# Minibinder mutations against a Pseudomonas Arc-like protein

The target was an Arc-like DNA binding domain-containing protein from Pseudomonas.

Target sequence: MSEQDGKQTDRFVFRVNPSLHAAIAELADTANRSVNGEICTAVSKWLYERDALVVIKDRLLASASVETINMIRESVPSHLLAGDGESERCKTTVRFKDSVESDLRSAWEKHKLHVGPVSLNSFLKTVVHWWVTYSYQIAECAKAIHLDFQKGLRPCRPGYYATANYFGLQAAC

Starting binder, the first reference: SKLEEAEELAEEIVENDGSNEKLIERFARFVAKNFSNDEIVDGYVDVYIYSISKGFSVDKSQQLAVLVWKKINRERRKRRRR

Here is the predicted structure of the unmutated complex.
């Protein structure tokens, strides 16, 4: 039957450590979105676009030098990857569209089948951590593409893409 | 060649800011018809790379590449059902 009550569209109080909160807030500021908006973006990217996004990054890394790969990986602050020693003291209220929330909860149930019981908050942290990590790394990839193009390097025939920075030139073909 | 034509279409999609839906549909059909599953990746990755090179933001480049990816996948599903 019809939904009736605004209580069924509850806001979710997302609890997160300060380092991850600062990182998502930085991404939000760069994108001219609220923190809530960036968390919603992270969820949508995870649910609906992740397969394509991961392949883009993997293809770029496959054509990159070892030093470029290391630079891209190191673009993510190490404390963000670990999160050690920080309490979950930051709170952000998030509200998802009903269909997105339903899909998120379904993904959460599937996730629990693989890793055992985890809270929805913990699962959401995983999604946000992935988006922050991806966003730092893909931004570095984009810089490498620009640097290659400034040097006159171009993608060569399909299957071969040069994403090397000034010090990590890949064979063009 | 098929590879050169795919590259030219990807560049043309980006030159039109992704606004030419008919061109994107033509590209998706061409890639789905002429390339293996492993090779289809290059189609939308090319769109991403050219978008970045033309000065599009990461966000816009991702949106365009994902749009193309969705259309290629839809064309692949149509072809498998036949």
């Amino acid at each position: 039957m019809s939904e009736q009550d605004g209580k069924q569209t509850d806001r979710f109080v997302f609890r997160v450590n300060p380092s991850l909160h600062a990182a998502i807030a930085e991404l939000a500021d760069t994108a001219n979105r609220s923190v809530n908006g960036e968390i919603c973006t992270a969820v949508s990217k995870w649910l609906y676009e992740r397969d394509a996004l991961v392949v883009i990054k993997d293809r770029l890394l496959a054509s990159a030098s070892v030093e470029t790969i290391n630079m891209i990986r190191e673009s993510v602050p190490s404390h963000l990857l670990a999160g050690d020693g920080e309490s979950e003291r930051c709170k952000t209220t998030v509200r998802f569209k009903d269909s997105v929330e339903s899909d998120l909860r379904s993904a959460w149930e599937k996730h629990k089948l693989h890793v055992g019981p985890v809270s929805l908050n913990s699962f959401l942290k995983t999604v946000v951590h992935w988006w922050v990590t991806y966003s730092y790394q893909i931004a570095e990839c984009a810089k490498a593409i620009h640097l290659d193009f400034q040097k006159g390097l171009r993608p060569c025939r399909p299957g071969y893409y040069a994403t090397a920075n000034y010090f990590g030139l890949q064979a063009a073909c | 060649s098929k590879l050169e034509e795919a590259e030219e279409l990807a560049e043309e999609i980006v030159e039109n800011d992704g606004s030419n839906e008919k061109l994107i549909e033509r590209f998706a059909r061409f890639v789905a018809k002429n390339f293996s599953n492993d090779e289809i990746v290059d189609g939308y990755v090319d769109v991403y790379i050219y978008s970045i090179s033309k000065g599009f933001s990461v966000d816009k480049s991702q949106q365009l590449a994902v749009l193309v990816w969705k259309k290629i996948n839809r064309e692949r599903r149509k072809r498998r059902r036949r």

All structures and binding changes described here were predicted by computation, and none was measured.

1. V66A had the predicted consequence of greatly weakening binding. In the binder's fourth helix, V66 had rested against target E49, which alanine hardly reached. Binder D42 and D46 also lost interactions with target Y161, suggesting that removing two methyl groups unsettled more than the local fit.

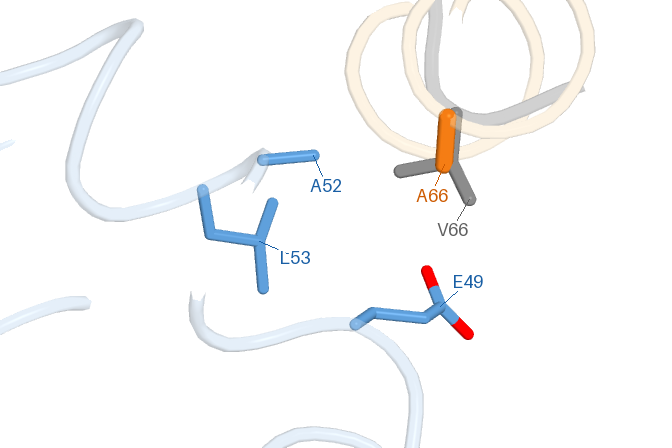
V66A beside target E49, A52 and L53, with the old side chain gray, the new one orange and target residues blue. Only one of the repeated predictions is pictured each time, with dashes for its possible hydrogen bonds; some don't hold up in repeat predictions, and the text doesn't count them.

2. The A65M variant's modelled binding fell short of the reference. Alanine in helix 4 had only grazed target I56, whereas methionine lay against both A52 and I56. Binder Y44 lost those same two partners, so the longer side chain may have displaced an existing interaction.

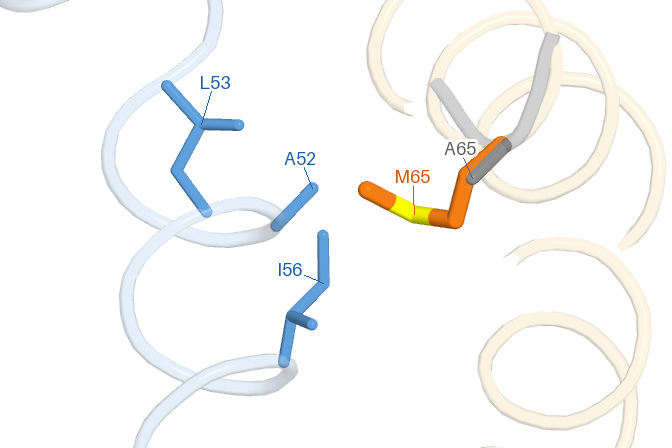
A65M with target A52, L53 and I56.

3. With Y48A+V66I in place, the target was predicted to be engaged far worse than by the reference. Binder Y48, in helix 3, had covered target I56, L60 and I138, but alanine kept only I56. Isoleucine at 66 added target L53, and the binder shifted. Losing the ring from a hydrophobic patch was a plausible cause, although neither mutation was tested alone.

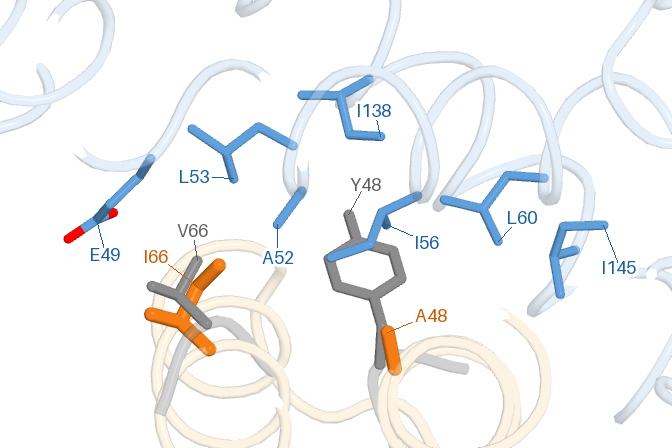
Y48A+V66I with target residues including E49, L53, I56, L60 and I138.

4. The binder with Y44Q+D59I underperformed the reference in predicted binding. Its Y44 ring in helix 3 had lain across target A52, V55 and I56, while the polar glutamine just brushed the last two. Isoleucine at 59 made a new contact with target A31 from helix 4. That gain may have been too small to offset the lost aromatic packing, but the two effects were not separated.

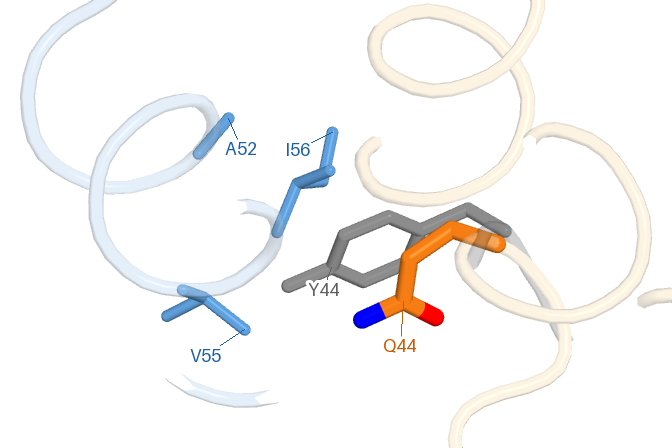
Y44Q with target A52, V55 and I56.

5. W69L resulted in much weaker predicted binding. The tryptophan in helix 4 had sat against target A52. The leucine variant could not be placed reliably on the target, so its contacts were unknown. A broad indole probably covered the surface around that small alanine in a way leucine could not.

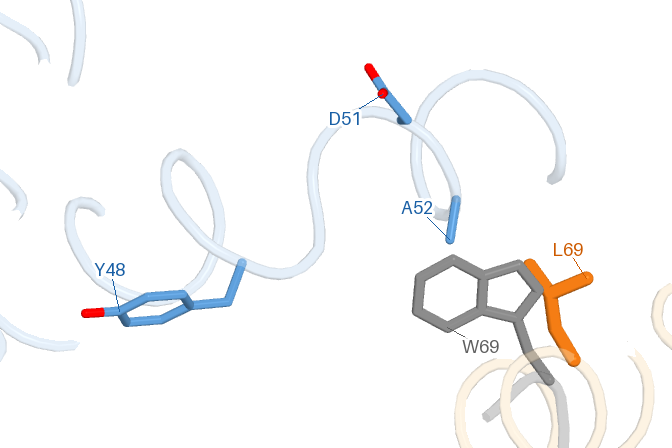
W69L with target Y48, D51 and A52.

6. The V41I+S53L variant's computed binding roughly paralleled the reference, and neither mutation was kept. Isoleucine in the loop before helix 3 reached target R59, and leucine at 53 extended the serine's contact with target F149 to I145 and P155. Meanwhile binder D42 and D46 let go of target Y161, so gains and losses may have cancelled.

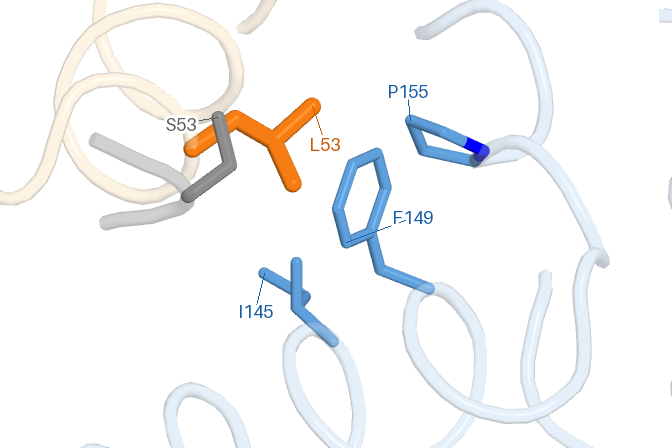
S53L with target I145, F149 and P155.

7. With V45I in place, modelled engagement of the target was worse than with the reference. Both side chains touched target I56 and R59 from helix 3. Elsewhere, binder Q62 gained a hydrogen bond to target Y134, but binder D42 lost target Y161 and binder Y44 lost target A52. The extra methyl group found no new partner and perhaps disturbed an already snug site.

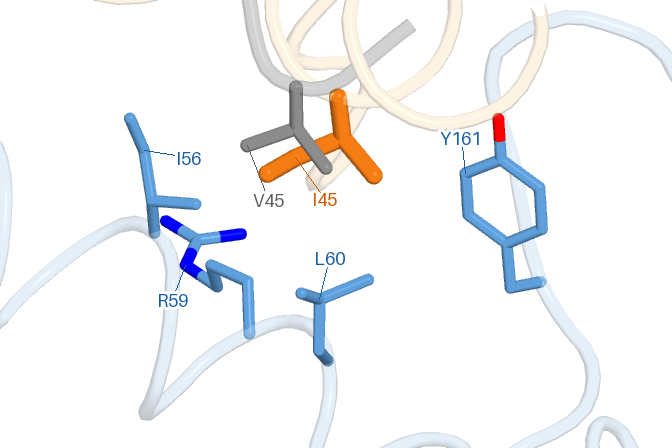
V45I with target I56, R59, L60 and Y161.

8. The binder with E4D+W69Y was predicted to bind less well than the reference. Shortening residue 4 in helix 1 removed a marginal contact with target R157. Tyrosine at 69 still met target A52, while binder D42 and D46 parted from target Y161. The smaller ring may have been a poorer cover, but the contacts did not establish which mutation was responsible.

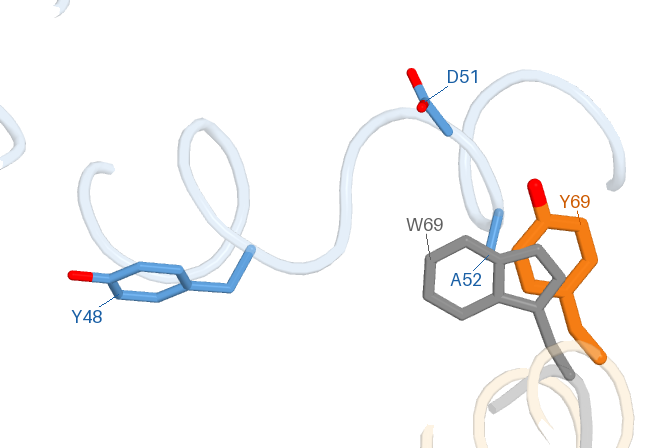
W69Y with target Y48, D51 and A52.

9. Y48F strengthened predicted binding, and this variant became the reference. Phenylalanine kept the tyrosine's contacts with target I56, L60 and I138. These side chains are all nonpolar, so dropping the hydroxyl probably avoided the cost of burying a polar group. Elsewhere, the links from binder D42 and D46 to target Y161 disappeared, while binder L3 met target Y160 and binder E11 formed a salt bridge with target R154.

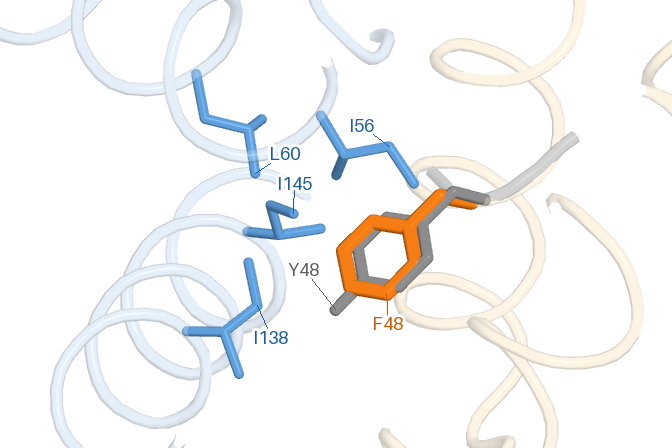
Y48F with target I56, L60, I138 and I145.

10. The V47A variant's predicted binding trailed that of the new reference. Neither residue at this helix 3 position touched the target consistently, yet the binder moved and its E11 lost the salt bridge to target R154. The effect was presumably indirect, perhaps through valine supporting the binder's own fold.

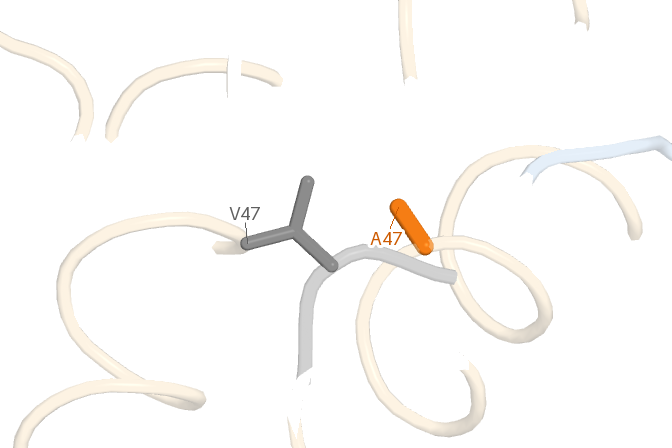
V47A, with no target residue near enough to be drawn.

11. With E4K in place, the target was expected to be engaged about as well as by the reference, which was retained. Neither glutamate nor lysine made a lasting target contact here. That probably explained why a charge reversal was tolerated despite the nearby target R154 and R157.

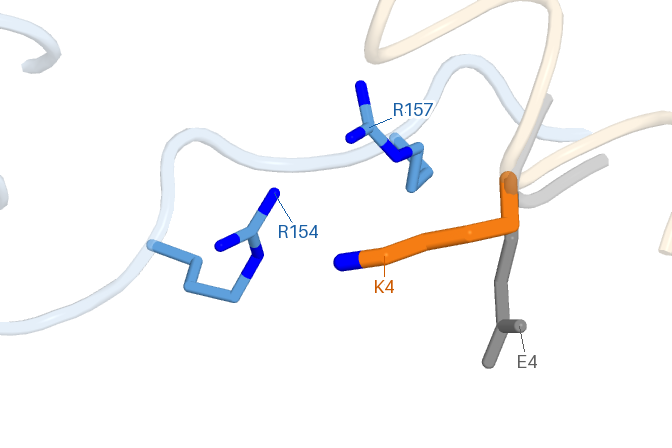
E4K with target R154 and R157.

12. The binder with I52P+S53T fell far below the reference in computed binding. Binder I52 had nestled against target A142 and I145, and S53 against target F149, but the variant yielded no dependable bound arrangement. Proline lacks the backbone amide hydrogen that helices use, so distortion of helix 3 was a likely cause, though threonine may have contributed.

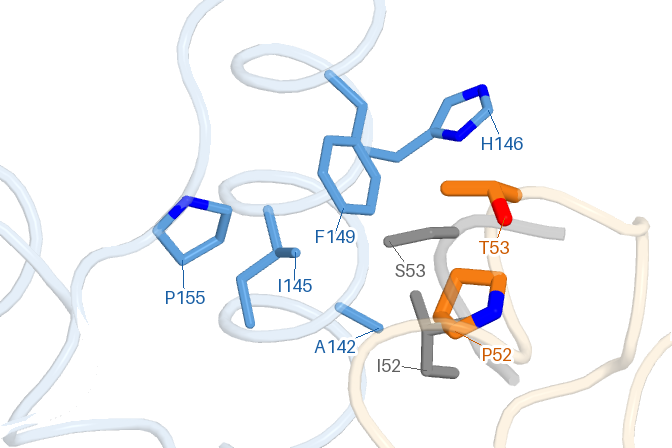
I52P+S53T with target A142, I145, H146, F149 and P155.

13. V41Y+D42H led to stronger predicted binding, and both mutations joined Y48F in the reference. In the binder's loop, V41 had touched target V55, while D42 had contacted target P158 and formed a salt bridge with target R59. Afterwards tyrosine had no stable target partner, and histidine lay against both V55 and R59. Binder E11 also lost its salt bridge to target R154. Packing by the histidine ring may have outweighed the lost charge pairs, but neither mutation could be credited alone.

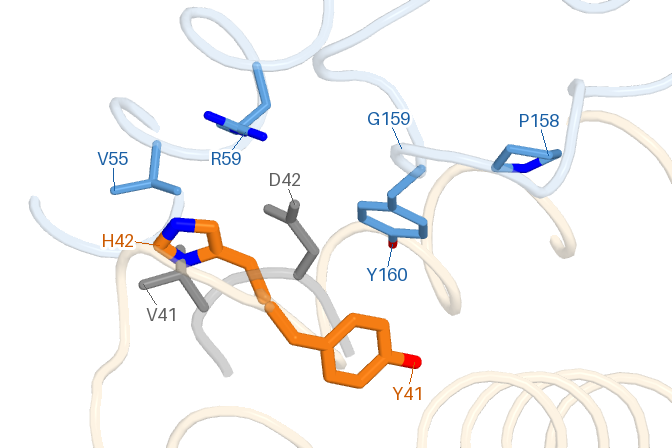
V41Y+D42H with target V55, R59, P158, G159 and Y160.

14. The S53I+W69Y variant's modelled binding underperformed the updated reference. Isoleucine at 53 kept target F149 and added I145 and P155. At 69, tryptophan had spanned target D51 and A52, whereas tyrosine held only A52. Binder H42 also lost target V55 and R59. Both variants containing W69Y had now fared worse, which pointed toward the smaller ring without isolating it.

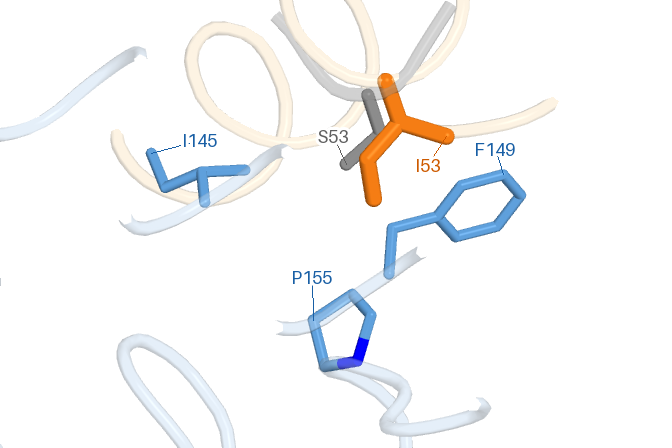
S53I with target I145, F149 and P155.

15. With D46A+F48L in place, predicted engagement was far poorer than with the reference. Binder D46 had made no regular target contact, whereas F48 had bridged target I56, L60 and I138. The variant's placement was too uncertain to assign contacts. Leucine may have filled the patch less well than a flat ring, although a role for D46A could not be excluded.

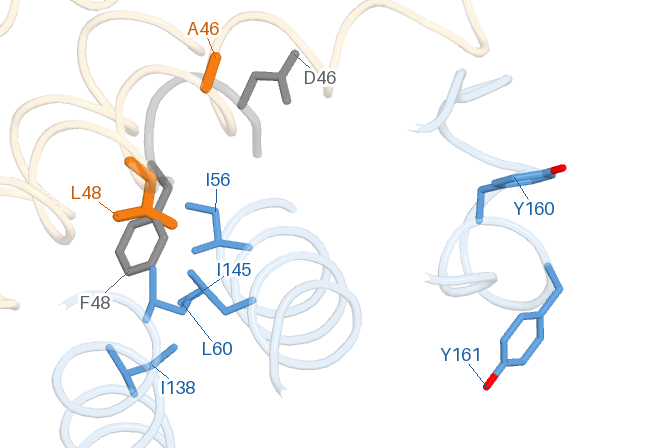
D46A+F48L with target I56, L60, I138, I145, Y160 and Y161.

16. The binder with F48W lagged behind the reference in predicted binding. Tryptophan retained target I56, L60 and I138 and also reached A142 and I145. However, the binder shifted, its H42 left target V55 and R59, and its I49 left target I145. The larger ring apparently made room for itself at the expense of other contacts.

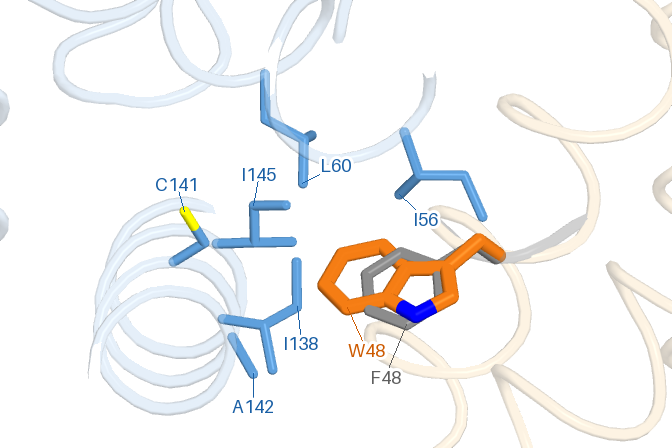
F48W with target I56, L60, I138, C141, A142 and I145.

The best design overall carried V41Y+D42H+Y48F. Its interface was modelled with confidence, and it was predicted to bind far better than the starting binder.

Final sequence: SKLEEAEELAEEIVENDGSNEKLIERFARFVAKNFSNDEIYHGYVDVFIYSISKGFSVDKSQQLAVLVWKKINRERRKRRRR

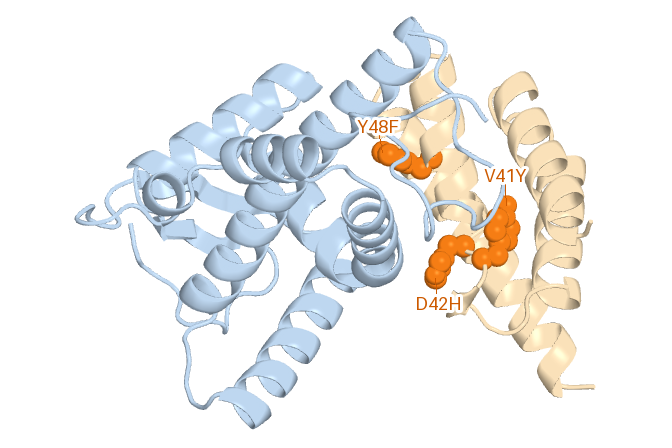
The final complex, with the target pale blue, the binder pale orange and the V41Y+D42H+Y48F side chains as orange spheres.

The predictions favored a binder that laid a closely fitted hydrophobic face of helix 3 across the target's helices. At its center, phenylalanine was the best residue tried at binder position 48, facing target I56, L60 and I138. Beside it, the preferred residues were aromatic Y44 over target A52, V55 and I56, and compact V45 against target I56 and R59. The aliphatic binder residues I49 and I52 extended this face across target L60, A142 and I145.

In binder helix 4, the predictions favored a small residue at 65, valine at 66 against target E49, and tryptophan at 69 over target D51 and A52. In the loop they favored Y41 and H42 as a pair, with the histidine on target V55 and R59. They went against variants that trimmed the aromatic residues at 44, 48 or 69 to non-aromatic ones, shortened V47 or V66, or put proline in helix 3. Extra bulk at 45, 48 or 65 was also disfavored, and variants with larger residues at 53 brought no predicted gain despite touching more of the target there.